Mutating a minibinder against a Gallionella DUF1439 protein

The target was a DUF1439 domain-containing protein from Gallionella sp.

Target sequence: MPHEYLVTHAKLDEKLERSFPIHRELGQGLFSTTIDVPELGFGAAQNRISLTSGFSVHSVLSNDMRGRFVMTFALRYDAIQHAIFLQDTRFESLKIEPENTYAEVLRAALDRVLDAYLTENPLYRFRSDELHFAGTDIEITGIEVATDGIRLKLAPKPQPH

Starting minibinder: MSLKDLFREEADRIMSSSGDGMPELSFAAFVVSWWSNPEDREEVEEVFDEYLEEYLERRRRRR

All structures and binding effects here were predicted by a model, and experiments might show otherwise.

1. The first candidate, L3M+F48W, ranked far worse than the starting design, which remained the parent. In the binder's first helix, Leu3 had rested on target Tyr117, whereas methionine only grazed target Val113. In the third helix, Trp48 kept phenylalanine's partners, target Leu26, Gly27 and Phe31, so the extra bulk reached nothing new.

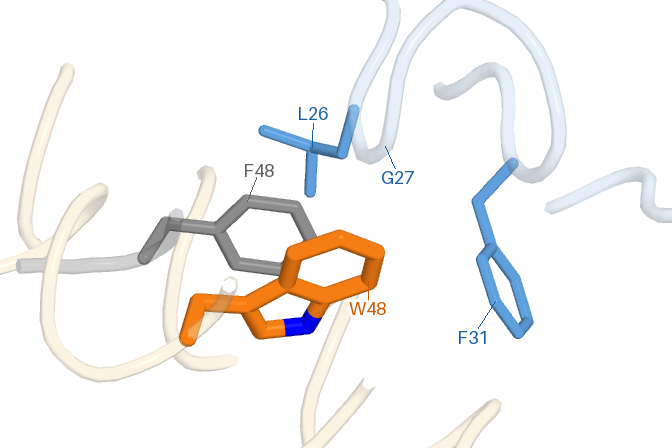
F48W beside target Leu26, Gly27 and Phe31, with the old side chain gray, the new one orange and target residues blue. These views use one predicted model apiece and draw its polar contacts as dashes; some don't hold up in repeat predictions, and the text doesn't count them.

2. S18I+P23V ranked better and became the parent. Ile18, in the binder's first loop, stayed against target Tyr102, offering the ring a larger nonpolar surface than serine had. Val23, early in the second helix, traded target Ser62 for Val57 while keeping Phe31 and Met65. Better hydrophobic packing may have outweighed the lost hydrogen bond from binder Asp20 to target Ser62.

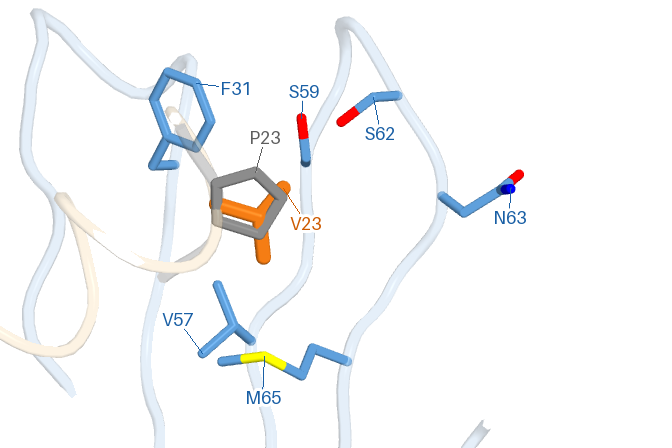
P23V with target Phe31, Val57, Ser62 and Met65.

3. S17F+F27G+V32A came out far behind in the prediction. Binder Phe27, in the second helix, had lain among target Phe55, Val57, Met65, Phe69 and Leu110, and glycine probably left that hydrophobic pocket empty. Ala32 largely lost valine's contact with target Val113, while Phe17 merely kept serine's neighbor, target Val105.

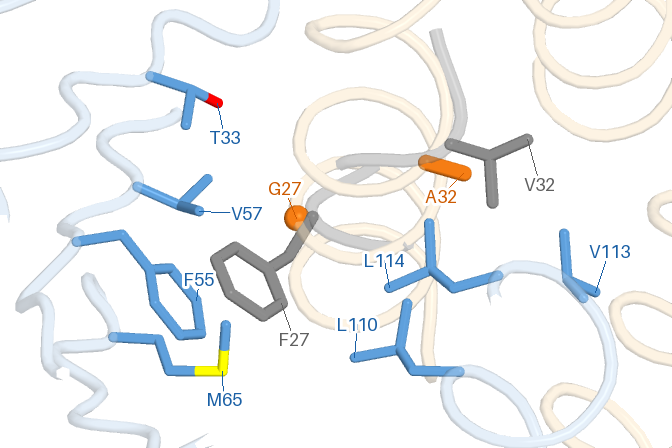
F27G and V32A with target Phe55, Val57, Met65, Leu110 and Val113.

4. G19P+E24F+F30S was predicted to be beneficial and was carried forward as the parent. Binder Pro19 settled on target Tyr102, where glycine had no steady contact. Phe24 gave up glutamate's hydrogen bond to target Asn100 but added packing on Ile96 and Tyr102. Ser30 left target Ile22 and Ile35 and hydrogen-bonded to Thr33. No single mutation could be credited.

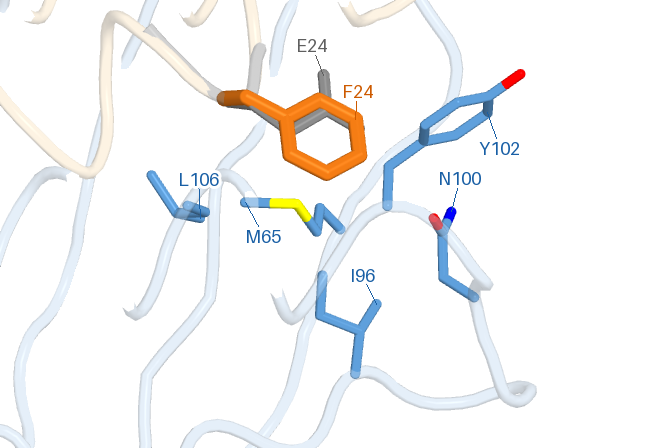
E24F among target Met65, Ile96, Asn100, Tyr102 and Leu106.

5. I14D+I18L+V31I was computed to be strongly unfavorable. Binder Asp14 formed a salt bridge with target Arg112 but gave up isoleucine's packing on Ala109, and a charge on this nonpolar helix face may have been costly. Leu18 kept the same partners, while Ile31 moved from target Leu110 to Ile35 and Leu114.

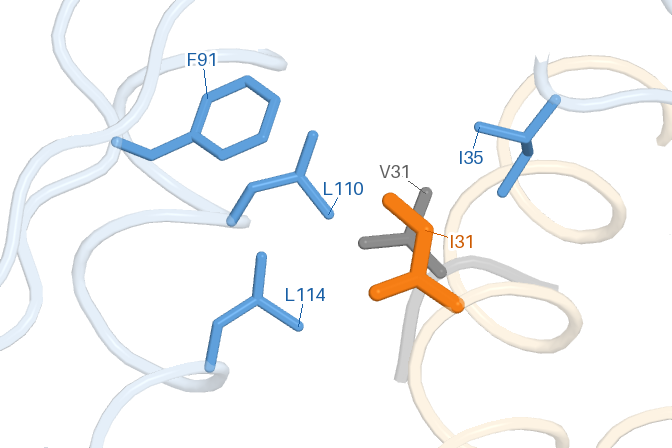
V31I with target Ile35, Leu110 and Leu114.

6. The prediction for F27I+W34F was neutral, so the parent stayed. Binder Ile27 still met target Phe55, Val57, Met65 and Leu106, but not Phe69, Leu94 or Leu110. Phe34, further along the helix, retained target Phe20 and Ile22 and lost tryptophan's other contacts. Smaller hydrophobic side chains apparently sufficed at both sites.

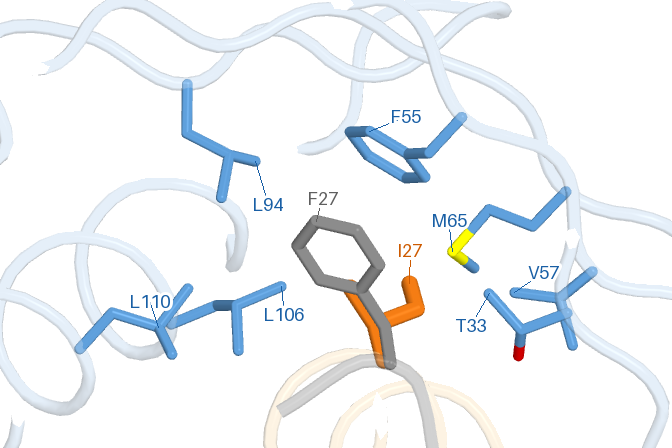
F27I with target Phe55, Val57, Met65, Leu94, Leu106 and Leu110.

7. F7Y+E45P+F48L ranked worse than the parent. Binder position 7 hardly reached the target with either ring. Pro45 lost glutamate's contact with target Leu26, and Leu48 no longer reached target Phe31. Proline lacks the backbone NH that a helix needs, so it may also have disturbed the binder's third helix.

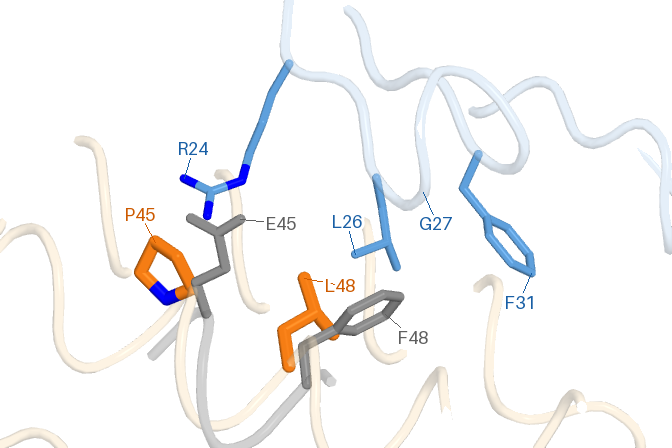
F48L and E45P near target Arg24, Leu26 and Phe31.

8. L3Q+E10R came out behind. Binder Gln3 still lay on target Tyr117, though with a more polar side chain. Glu10, in the first helix, had formed a salt bridge with target Arg112. Arginine instead hydrogen-bonded to the backbone of target Ala109, which probably did not make up for putting like charges together.

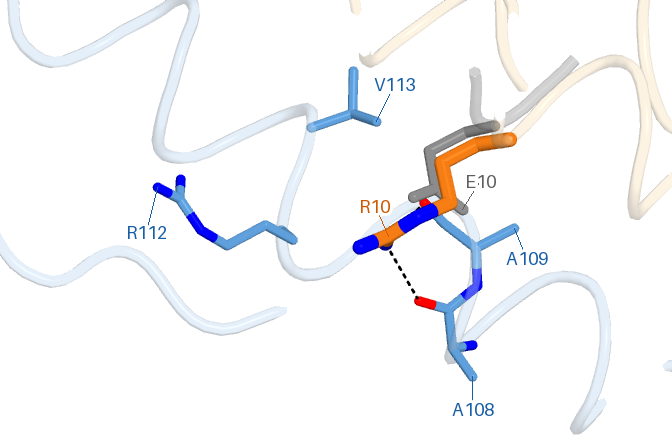
E10R beside target Ala109, Arg112 and Val113.

9. S26A+A29Q, both in the second helix, left the ranking about unchanged and was not kept. Binder Ala26 touched target Phe31 as serine had, suggesting that the hydroxyl was dispensable. The longer Gln29 reached target Leu26, but binder Glu45 lost its contact with that residue.

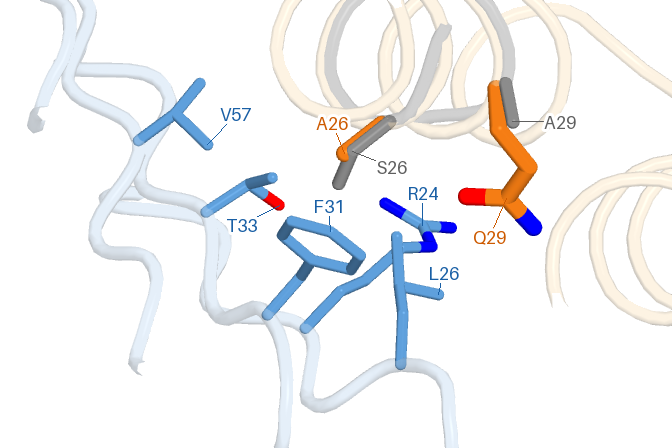
S26A and A29Q near target Leu26 and Phe31.

10. S30D+F48M was predicted to be neutral, and the parent stood. Binder Asp30 preserved the hydrogen bond to target Thr33 and added a salt bridge with Arg24. Met48 kept target Leu26 but lost Phe31. These changes may have cancelled, or neither may have mattered much.

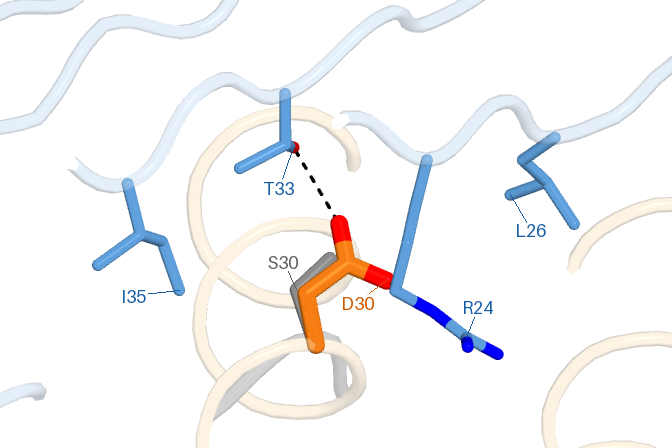
S30D with target Arg24 and Thr33.

11. L3E+P19D ranked far worse, and the binder adopted a different pose. Its Leu3 and Pro19 had packed on target Tyr117 and Tyr102, respectively, but neither acidic replacement held a steady contact. Carboxylates favor water over aromatic faces, which may explain why both contacts gave way.

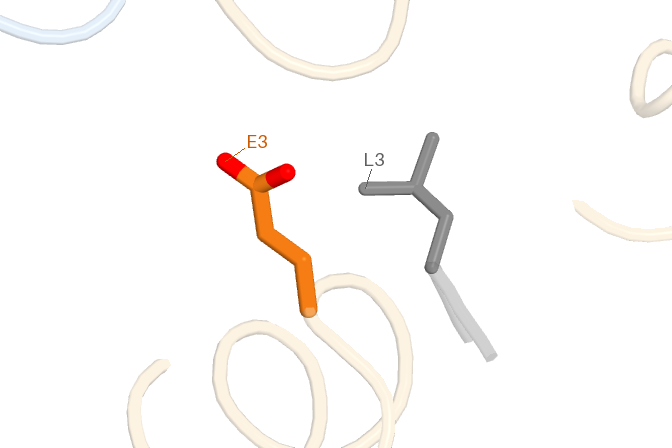
L3E, with the old binder laid onto the new pose and no target residue close enough to draw.

12. F24Y+Y55L ranked level with the parent and was set aside. Binder Tyr24 kept the ring's packing on target Met65, Ile96, Tyr102 and Leu106 and hydrogen-bonded to Asn100. In the third helix, Leu55 barely reached target Leu61, on which tyrosine had rested. The new hydrogen bond brought no net gain in this pairing.

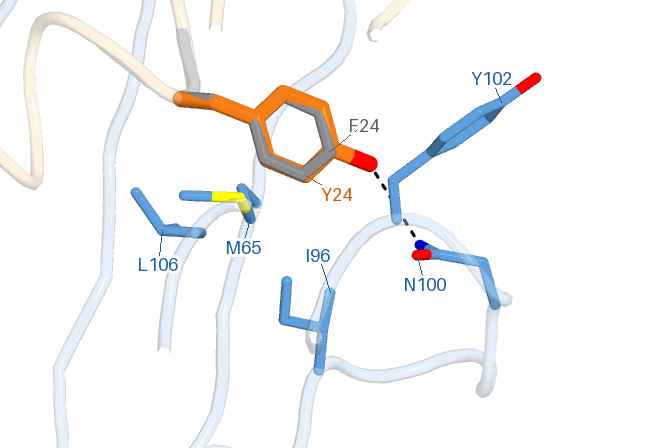
F24Y among target Met65, Ile96, Asn100, Tyr102 and Leu106.

13. F27I+S36F was computed to be unfavorable. Binder Ile27 again covered less of its pocket, this time also missing target Met65. Phe36, in the second loop, touched target Tyr117 as serine had, while binder Leu6 lost that residue. Since F27I had been tolerated alongside W34F, crowding by Phe36 was the likelier cause, though it was never tested alone.

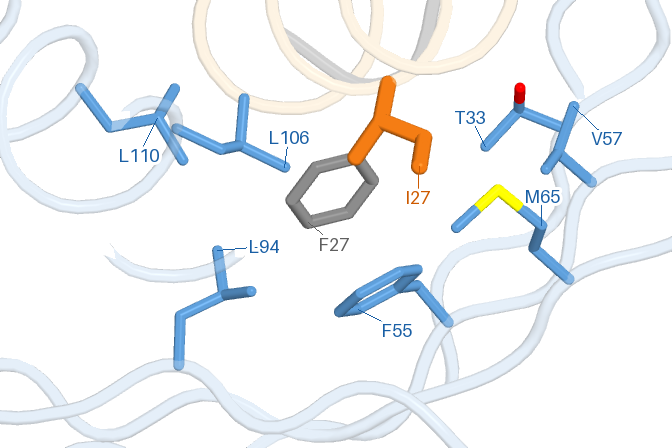
F27I with target Phe55, Val57, Met65 and Leu106.

14. S26I+W35I was predicted to be strongly deleterious, and the pose shifted. Binder Trp35, ending the second helix, had nestled among target Leu51, Met71, Phe73, Leu86, Leu114, Leu118 and Leu123. Isoleucine lost them all, instead touching target Tyr117 and making a backbone hydrogen bond to Arg24. Ile26 moved from target Phe31 to Met65 and Leu106. The large indole had probably been an anchor.

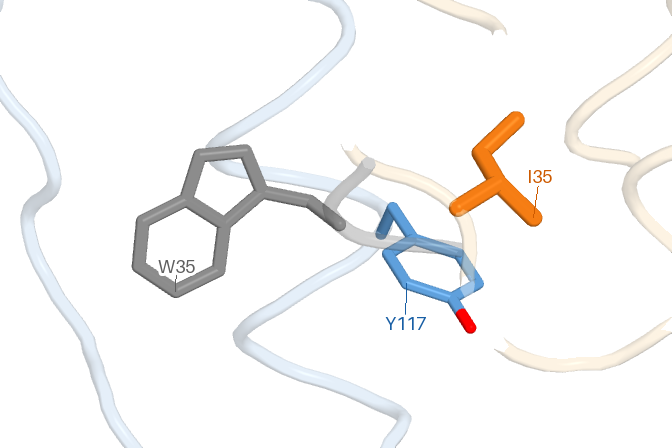
W35I near target Tyr117, with the old binder laid onto the new pose.

15. P19L+V23A+S30N came out far behind, and the model could not place the binder with confidence. In the parent, Pro19 had packed on target Tyr102, Val23 on target Val57, and Ser30 had hydrogen-bonded to target Thr33. Without a reliable complex, contacts could not explain the result.

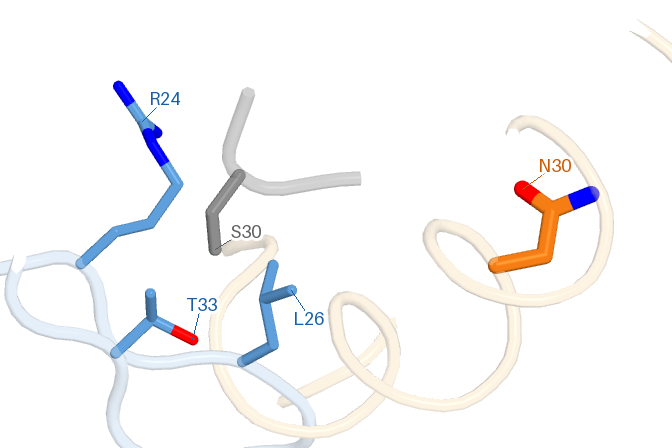
S30N near target Arg24, Leu26 and Thr33, with the variant laid onto the parent's pose.

16. F7S+A28G ranked far worse. Binder Ser7 gained a hydrogen bond to target Tyr117, but Gly28 lost most of alanine's contact with target Leu110. Glycine destabilizes helices, and Phe7, which had scarcely met the target, may have supported the binder's own core, so the cost could have been partly internal.

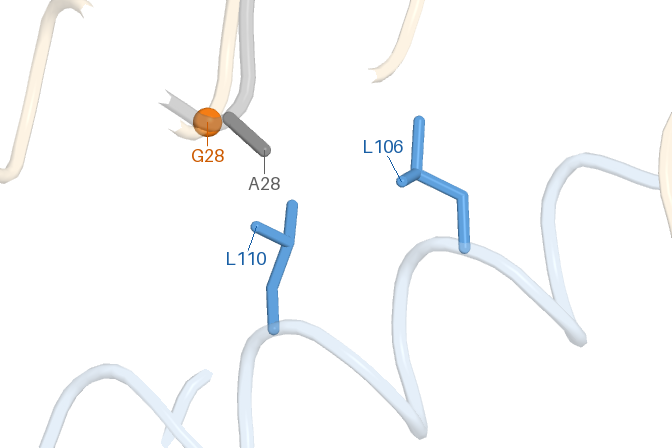
A28G beside target Leu106 and Leu110.

17. F24E+Y55F made little difference to the ranking and was not adopted. The restored binder Glu24 regained its hydrogen bond to target Asn100 and kept Met65 and Leu106, but lost Ile96 and Tyr102. Phe55 stayed on target Leu61. This suggested that the ring at binder position 24 was not essential to the earlier gain.

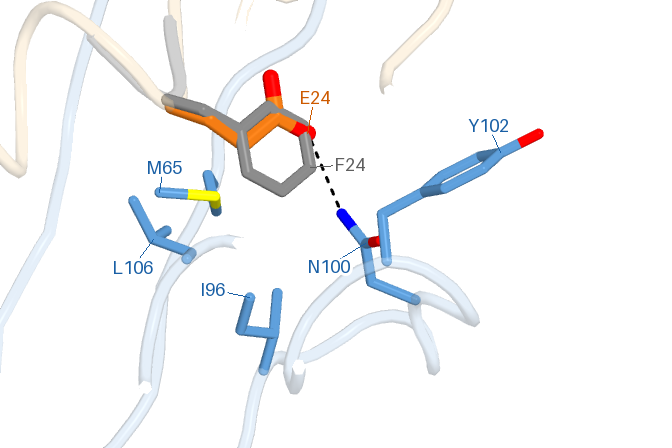
F24E among target Met65, Ile96, Asn100, Tyr102 and Leu106.

18. E10P+D40H+E45A was predicted to be deleterious. Binder Pro10 lost the salt bridge with target Arg112 and may have distorted the first helix, although binder Glu9 picked up a bridge to that arginine. His40 kept aspartate's hydrogen bond to target Tyr117, but binder Asn37 lost its bonds there. Ala45 only brushed target Leu26.

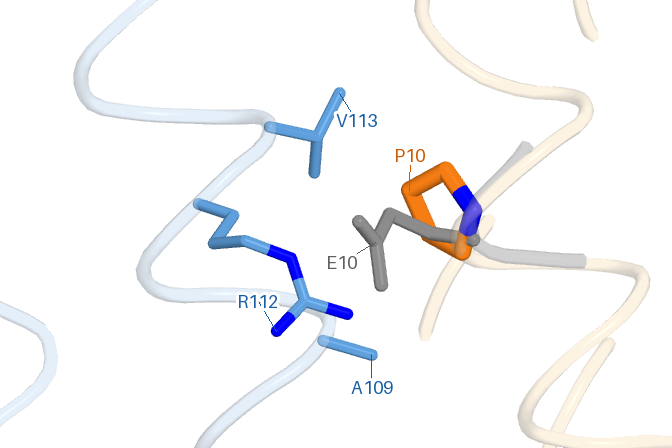
E10P beside target Ala109, Arg112 and Val113.

The best design overall was candidate 4, which carried S18I+G19P+P23V+E24F+F30S and ranked better than the start, with a confidently predicted interface.

Final sequence: MSLKDLFREEADRIMSSIPDGMVFLSFAASVVSWWSNPEDREEVEEVFDEYLEEYLERRRRRR

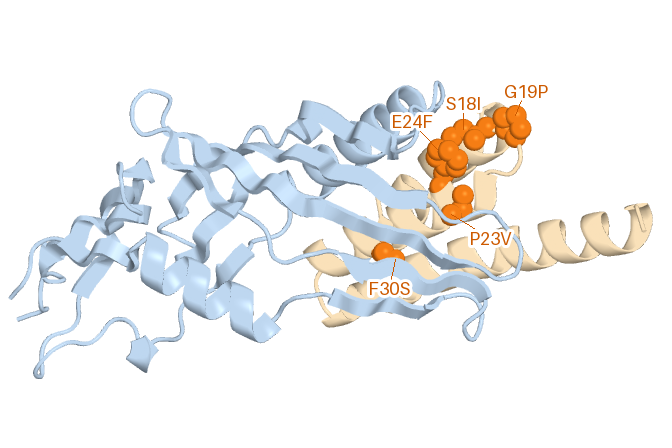
The final complex, with the target pale blue, the binder pale orange and side chains that differ from the start as orange spheres.

Although mutations always came in groups, the predictions favored a binder whose second helix filled the target's hydrophobic surface. That meant tryptophan at binder position 35, sizeable nonpolar side chains at 27 and 34, and smaller ones at 23, 28, 31 and 32. Binder Ile18 and Pro19 covered target Tyr102, while Leu3, Asn37 and Asp40 engaged target Tyr117. Glutamate at binder position 10 complemented target Arg112, and serine or aspartate at 30 suited target Thr33. Position 24 tolerated phenylalanine, tyrosine or glutamate.

The predictions disfavored candidates that emptied the pockets around binder positions 27 and 35, put acids at 3, 14 or 19, or introduced glycine or proline within helices. Extra salt bridges and hydrogen bonds did not reliably help, especially when nonpolar packing was lost with them.